The starting design was a 93-residue minibinder modelled against a polymer-forming cytoskeletal protein from a Eubacteriaceae bacterium, possibly just one domain of it.

Target sequence: MKKSKPTLSGLAHIETIISEDVEIVGNINKGGSIRLEGILKGNITTQGNLIVGKNASVQGDIQCENMNVIGKVEGNVRCRHLKIFSGASLLGAVDIVTIAIEDNATFAGNCTRREEDPDADISNTVDDILNITKE

Starting design: SRRVRVKRIWFSRDGAIITFADGRRVVVRRRPGADPADEPPAYDMFAIDAGSDEPRPLTDAERAAADRLAVAFKAMLTGEPFTVNPSDFPLRN

Predicted starting complex, target first:
Amino acid sequence: MKKSKPTLSGLAHIETIISEDVEIVGNINKGGSIRLEGILKGNITTQGNLIVGKNASVQGDIQCENMNVIGKVEGNVRCRHLKIFSGASLLGAVDIVTIAIEDNATFAGNCTRREEDPDADISNTVDDILNITKE
Amino acid sequence: SRRVRVKRIWFSRDGAIITFADGRRVVVRRRPGADPADEPPAYDMFAIDAGSDEPRPLTDAERAAADRLAVAFKAMLTGEPFTVNPSDFPLRN
Repeated sequence: MKKSKPTLSGLAHIETIISEDVEIVGNINKGGSIRLEGILKGNITTQGNLIVGKNASVQGDIQCENMNVIGKVEGNVRCRHLKIFSGASLLGAVDIVTIAIEDNATFAGNCTRREEDPDADISNTVDDILNITKE
Repeated sequence: SRRVRVKRIWFSRDGAIITFADGRRVVVRRRPGADPADEPPAYDMFAIDAGSDEPRPLTDAERAAADRLAVAFKAMLTGEPFTVNPSDFPLRN
């Protein structure tokens, strides 16, 4: 794994969109991928991917497969591949396989790294670079 | 100022990579079996030019960026809090 890889295996689609004018206080539990454009104060658990959009914020804990942060996240995150886009921020503890931070983005907190990918003879550009001189 | 901006910093348990806007990359790679708390840390550090996959030695400017990256990488491996804003890692000519 993969993985990993493309962030999704097989089909990739957003099953739930929470629009920018929405604020939720509570928890979201869902099997599929979510695009959040509004405000959530509470927790998200999904089996799919999560996009935290440009004007969105989450204050709480997140568990998902892969997460793209374009807005703001404050809380604890468990996912495989985490990407923090330009202009975005994540404050808190993360439990991840990889994290990528674009220019003008901020991560602050601590990391518990997952080593839960024993089948991951994962070959992607970054892993290939890390293995360049290993024979 | 003749600064090459960071495009992205990437971390995994095996290493960390700065990709600069000109496409070059600076790599801090963990040596297998090394204790992350060792002083000095046991990392391989090298550069890869844009369009290449061949490692080369770091320039002085790249080493400064690699040293900063290594501090963040060690904190990640040991569970210590750290902060990354890639805009704080430019290369200066």

The binder held the target through backbone hydrogen bonds along two strands. In strand 1, Lys7, Ile9 and Phe11 paired with the target's Asp103, Ile101 and Ile99, while in strand 5, Phe82 and Val84 paired with its Gly109 and Phe107. The binder's Trp10 and Ile17 lay against a target helix, both reaching its Val126, and the binder's Arg8 and Arg13 formed salt bridges with the target's Glu102 and Glu115.

All structures and outcomes were computed rather than measured, with each effect obtained by comparing predicted interfaces. Every mutant carried one or two binder replacements and was judged against the best design so far, initially the starting design.

## Mutant 1: I9F and D14R

The binder's Ile9 shared a backbone hydrogen bond with the target's Ile101, and its loop residue Asp14 grazed the target's Arg113 and Leu130. With I9F and D14R, predicted affinity fell sharply, and the binder could not be placed reliably. A bulkier strand residue or a positive charge near the target's Arg113 might have been responsible.

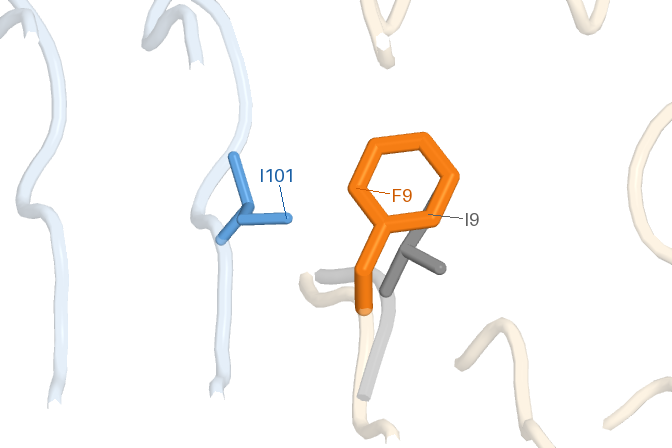
I9F near target Ile101, with the mutant laid onto the earlier pose, showing the old side chain in gray, the new one in orange and the target in blue. Here and below, any dashes link polar atoms that lie close in one sampled model; the description keeps to bonds found in a majority of the models.

## Mutant 2: I9F and I48M

Here I9F, opposite the target's Ile101, was combined with I48M in strand 4, where the binder's Ile48 had brushed the target's Ile129 and Ile132. The mutant ranked far lower, with no dependable pose. Suspicion fell on the recurring phenylalanine, although it had not been tested alone.

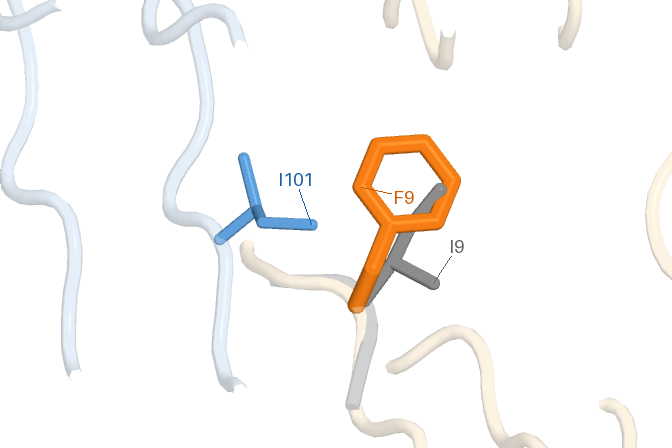
I9F and target Ile101, with the mutant superimposed on the earlier pose.

## Mutant 3: T83S

T83S removed a methyl group from the binder's Thr83, which rested against the target's Ala108. Predicted binding was greatly reduced, and no trustworthy complex emerged. Threonine's branched side chain favors strand geometry, so serine may have both loosened strand 5 and given up a small nonpolar contact.

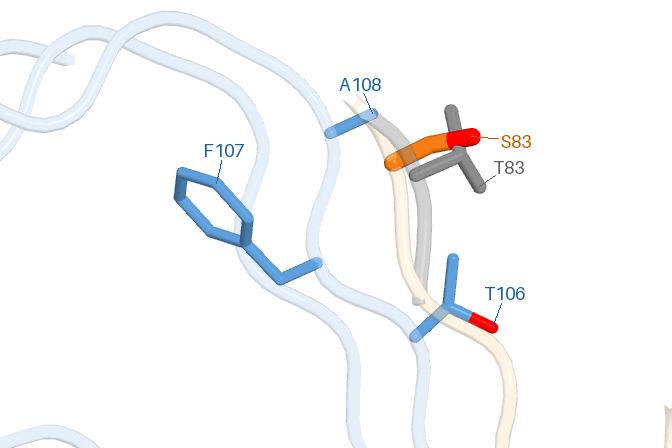
T83S beside target Thr106, Phe107 and Ala108.

## Mutant 4: V84A

The binder's Val84, shortened by V84A, touched the target's Ile101 and was bonded through its backbone to the target's Phe107. Predicted binding was essentially unchanged, and the replacement was not kept. Ala84 lost the side-chain contact but retained the hydrogen bond, suggesting that the backbone mattered more here.

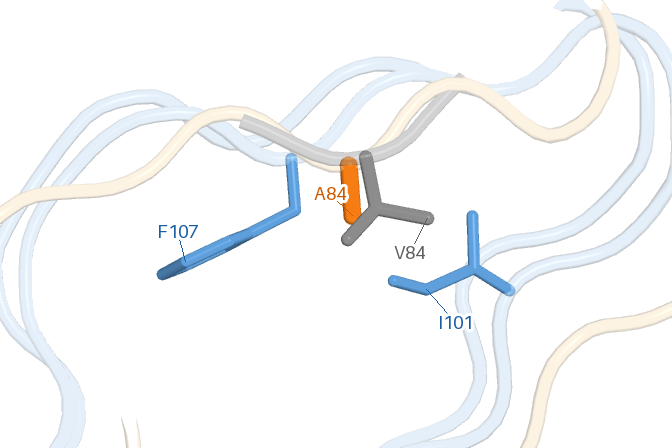
V84A with target Ile101 and Phe107.

## Mutant 5: E80K

E80K reversed the charge of the binder's Glu80, a loop residue only marginally in contact with the target's Gly109 and Asn110. Predicted affinity fell. Lys80 stayed just as peripheral, so the contacts offered no explanation.

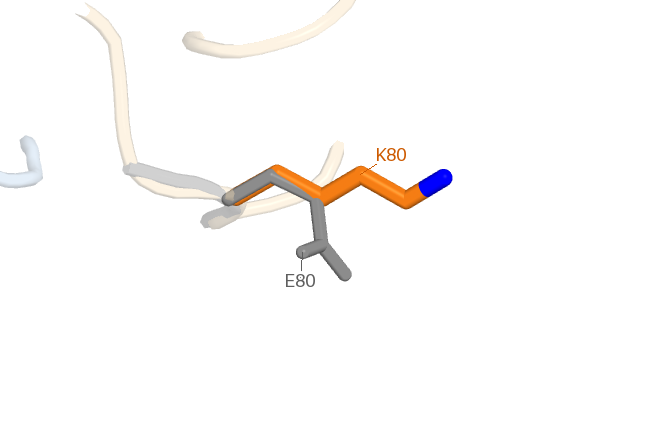
E80K, with no target residue near enough to be drawn.

## Mutant 6: K7Y

K7Y put an aromatic ring at the start of strand 1, where the binder's Lys7 made a backbone hydrogen bond with the target's Asp103. This mutant ranked lower. The bond persisted, and the binder's Asn85 gained another with the target's Thr106. Losing a positive charge near the acidic Asp103 may have been the cost, although no salt bridge had been modelled there.

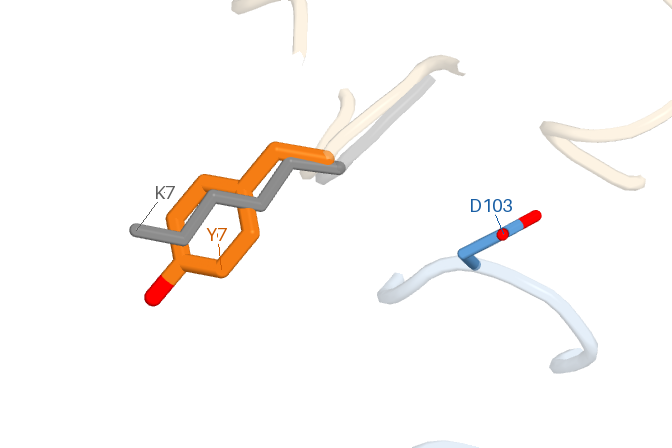
K7Y next to target Asp103.

## Mutant 7: E80Q

E80Q neutralized the binder's Glu80, at the fringe of the target's Gly109 and Asn110, while preserving its size. Predicted binding was reduced. Gln80 remained marginal, and the binder's Asn85 again bonded to the target's Thr106. Since lysine and glutamine both removed the negative charge, that charge may have helped indirectly, perhaps within the binder itself.

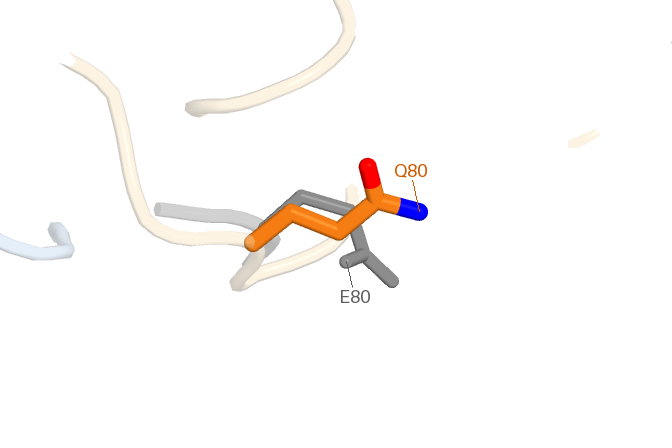
E80Q, with no target residue within drawing range.

## Mutant 8: F82M and V84K

F82M and V84K altered both backbone-paired residues of strand 5. The binder's Phe82 had lain against the target's Phe107 and Cys111, and its Val84 against the target's Ile101. Predicted affinity dropped steeply, leaving the pose uncertain. A charged lysine would plausibly suit this nonpolar surface poorly, but the methionine could not be excluded as a cause.

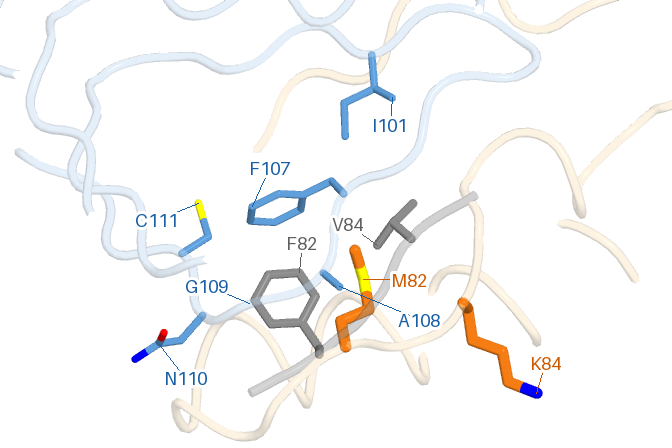
F82M and V84K facing target Ile101, Phe107, Gly109 and Cys111.

## Mutant 9: I9F and T83F

I9F and T83F introduced rings into both pairing strands, where the binder's Ile9 met the target's Ile101 and its Thr83 met the target's Ala108. The pair ranked far lower and gave no credible arrangement. Like serine, phenylalanine lacks threonine's branching next to the backbone, but the accompanying I9F obscured the effect at position 83.

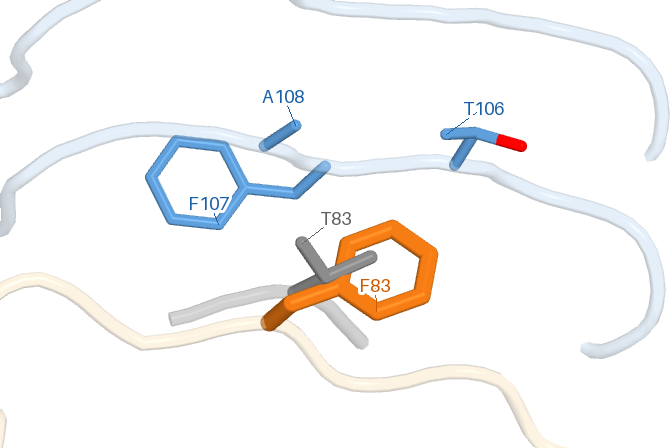
T83F beside target Thr106, Phe107 and Ala108.

## Mutant 10: R30L

The binder's Arg30, in strand 3, sat close to the like-charged Arg113 of the target. With R30L, predicted affinity fell. Leu30 made no consistent contact with the target, and any relief of repulsion was evidently insufficient. The contacts did not reveal what the arginine had contributed.

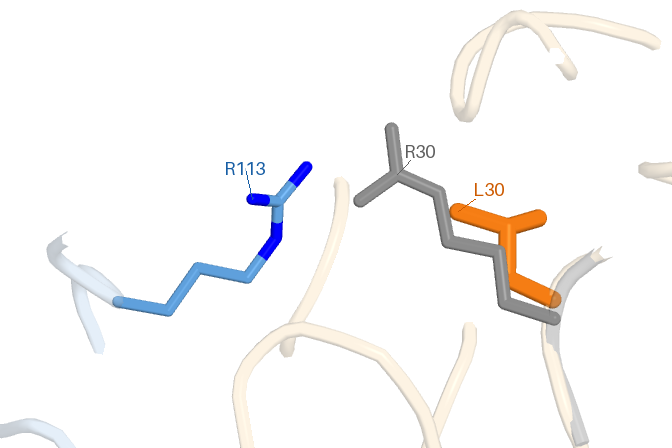
R30L and target Arg113.

## Mutant 11: N85T

N85T changed the loop just after strand 5, where the binder's Asn85 skimmed the target's Ala105 and Thr106. Predicted binding was reduced. Thr85 formed a hydrogen bond with the target's Thr106, but the binder's Pro55 lost contact with the target's Thr133, so a local gain may have been outweighed elsewhere.

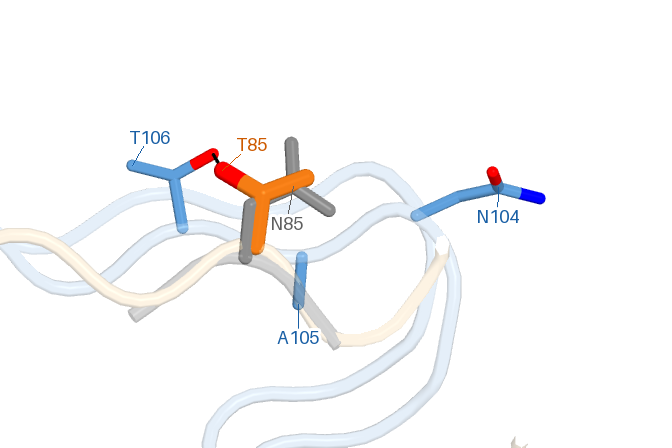
N85T near target Asn104, Ala105 and Thr106.

## Mutant 12: S12D

The binder's Ser12, in strand 1, lightly touched the target's Val97, Thr98, Arg113 and Leu130. S12D ranked far lower, and the binder's position became indeterminate. Despite the nearby arginine, a larger, charged side chain was probably hard to accommodate in this partly nonpolar space.

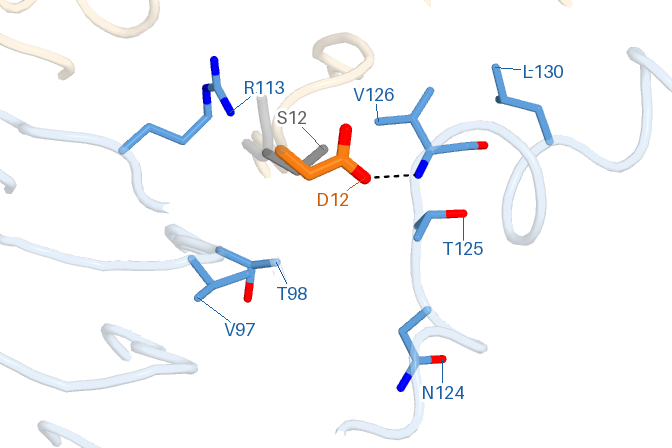
S12D among target Val97, Thr98, Arg113, Val126 and Leu130.

## Mutant 13: V6I and R13D

V6I enlarged the binder's Val6, which grazed the target's Asp103. R13D reversed the charge of its Arg13, which lay along the target's Arg113 and formed a salt bridge with the target's Glu115. Predicted affinity fell heavily, and no reliable pose was found. Repulsion between the new aspartate and that glutamate was plausible, though either replacement could have contributed.

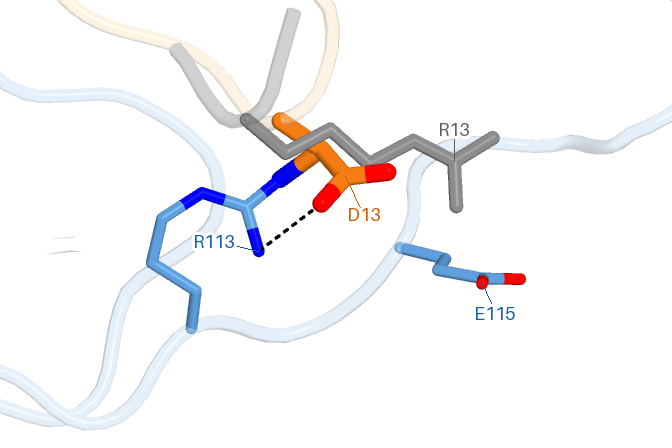
R13D with target Arg113 and Glu115.

## Mutant 14: F82I

F82I replaced the ring of the binder's Phe82, which contacted the target's Phe107 and Cys111 while its backbone bonded to the target's Gly109. Predicted binding was greatly improved, and this mutant became the best design so far.

Ile82 kept the backbone bond but gave up the ring's contacts, and the binder's Met76, in helix 1, now reached the target's Phe107. The smaller, branched isoleucine may have steadied the strand while making room for the methionine. The gain came even though the binder's Arg8 lost its salt bridge with the target's Glu102, along with its unfavorable proximity to the target's Lys83.

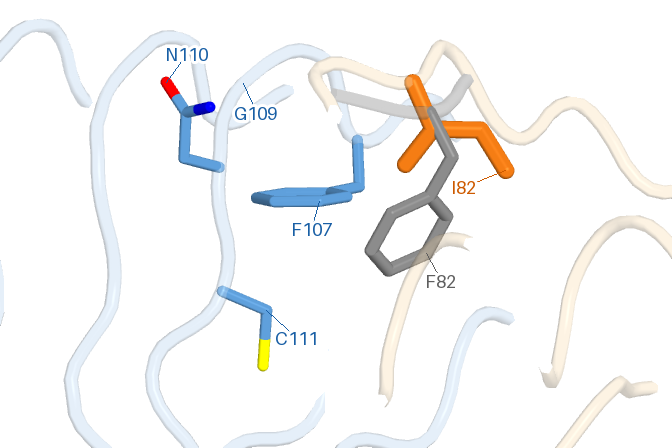
F82I beside target Phe107, Gly109, Asn110 and Cys111.

## Mutant 15: F11V and N85Y

F11V and N85Y were added to the design carrying F82I. The binder's Phe11 met the target's Ile99 through both backbone and side chain, while its Asn85 brushed the target's Ala105 and Thr106. The mutant ranked far lower and could not be positioned with confidence. Valine may have covered the target's Ile99 too thinly, or tyrosine may have crowded the loop.

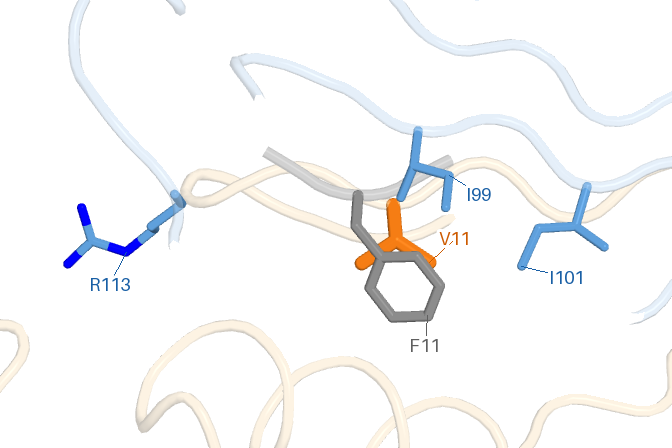
F11V with target Ile99, Ile101 and Arg113.

## Mutant 16: F11T and R13F

F11T made the binder's contact with the target's Ile99 polar, and R13F removed the charge that bridged to the target's Glu115. Predicted affinity fell sharply. The pose shifted, bringing the binder's Ile48 against the target's Leu130. Thr11 kept its backbone bond and gained a hydrogen bond with the target's Arg113, but no longer covered Ile99, while Phe13 touched Glu115 without a salt bridge. Both mutants lacking Phe11 had fared badly, hinting that its ring mattered, although neither isolated it.

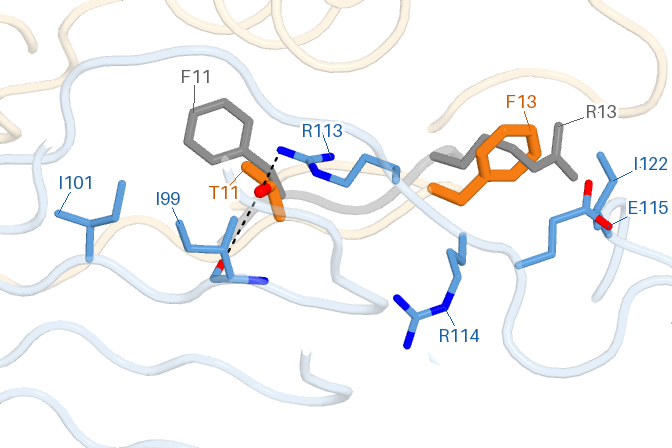
F11T and R13F near target Ile99, Ile101, Arg113 and Glu115.

## Mutant 17: R8V and N85T

R8V shortened the binder's Arg8, which by now simply leaned on the target's Glu102, and N85T altered the loop bordering the target's Ala105 and Thr106. Predicted affinity rose, and both replacements joined F82I in the best design so far.

Val8 preserved the contact with the target's Glu102, Thr85 remained peripheral, and the binder's Arg13 lost its salt bridge with the target's Glu115. Valine's preference for strands may have helped. N85T alone had been unfavorable, but in a different background, so neither replacement could be credited separately.

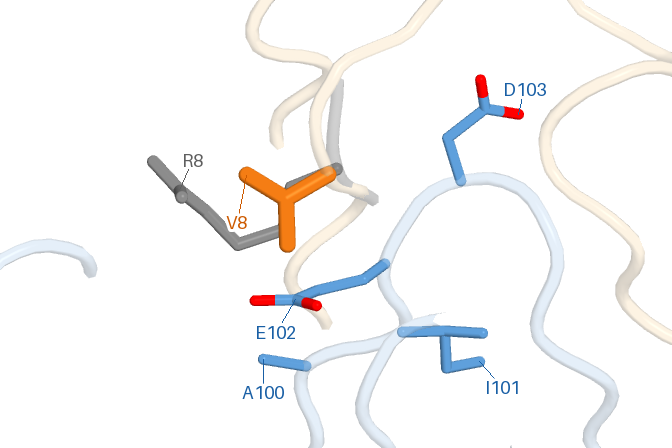
R8V alongside target Ala100, Ile101, Glu102 and Asp103.

## Mutant 18: V6M

V6M lengthened the binder's Val6, a loop residue just within reach of the target's Asp103. Predicted binding was strongly reduced. Met6 pressed against that aspartate, and the binder's Pro55 gained contact with the target's Ile132. Extra nonpolar bulk beside a charged group may have been unfavorable, which would also fit the mutant containing V6I.

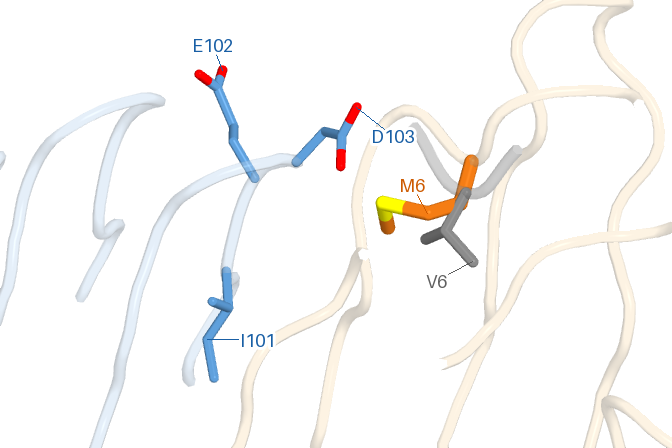
V6M near target Ile101, Glu102 and Asp103.

## Mutant 19: I9F

I9F was now made alone, at the binder residue whose backbone paired with the target's Ile101. It ranked far lower. Phe9 retained the hydrogen bond, so the contacts did not account for the loss, though the ring may have fitted poorly within the binder. This result suggested that I9F could have been enough to impair the earlier double mutants containing it.

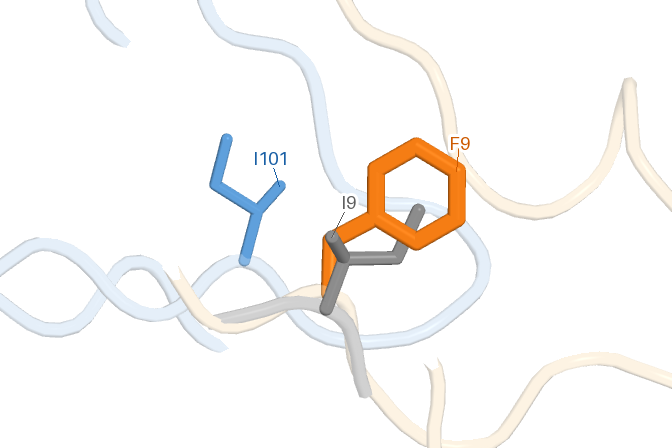
I9F opposite target Ile101.

## The resulting design

The best design overall was mutant 17, carrying R8V, F82I and N85T. It ranked far higher than the starting design, and its interface was predicted with confidence.

Final design: SRRVRVKVIWFSRDGAIITFADGRRVVVRRRPGADPADEPPAYDMFAIDAGSDEPRPLTDAERAAADRLAVAFKAMLTGEPITVTPSDFPLRN

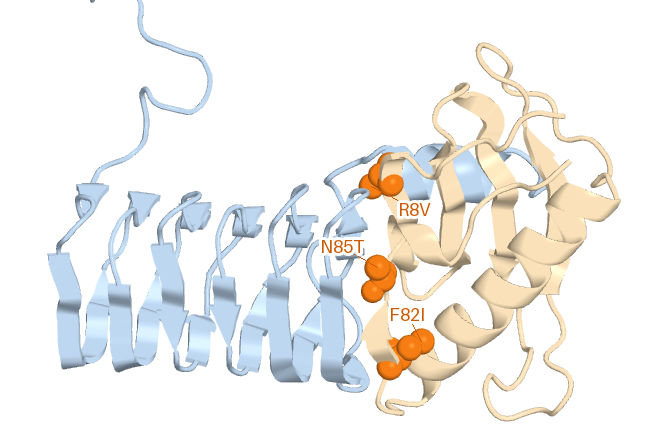
The whole final complex, with the target in pale blue, the binder in pale orange and the side chains that differ from the start as orange spheres.

For this target, the predictions favored backbone pairing from binder positions 7, 9 and 11 to the target's Asp103, Ile101 and Ile99, and from positions 82 and 84 to its Gly109 and Phe107. Compact, branched side chains suited these strands: isoleucine at 9 and 82, threonine at 83 and, less certainly, valine at 8. Position 84 accepted valine or alanine. Nonpolar cover came from the binder's Phe11 on the target's Ile99, Met76 on its Phe107 and Cys111, and Trp10 and Ile17 on its helix, although only Phe11 of these was varied. The predictions also favored keeping the binder's Val6, Lys7, Ser12, Arg30 and Glu80.

They disfavored phenylalanine at binder positions 9 and 82, serine at 83, aspartate at 12 and methionine at 6, with weaker evidence against lysine at 84 and against replacing Arg13. Added hydrogen bonds at the margins did not ensure better predicted binding, and both improvements came while a salt bridge was lost. The predictions thus favored well-fitted, paired strands over additional polar contacts.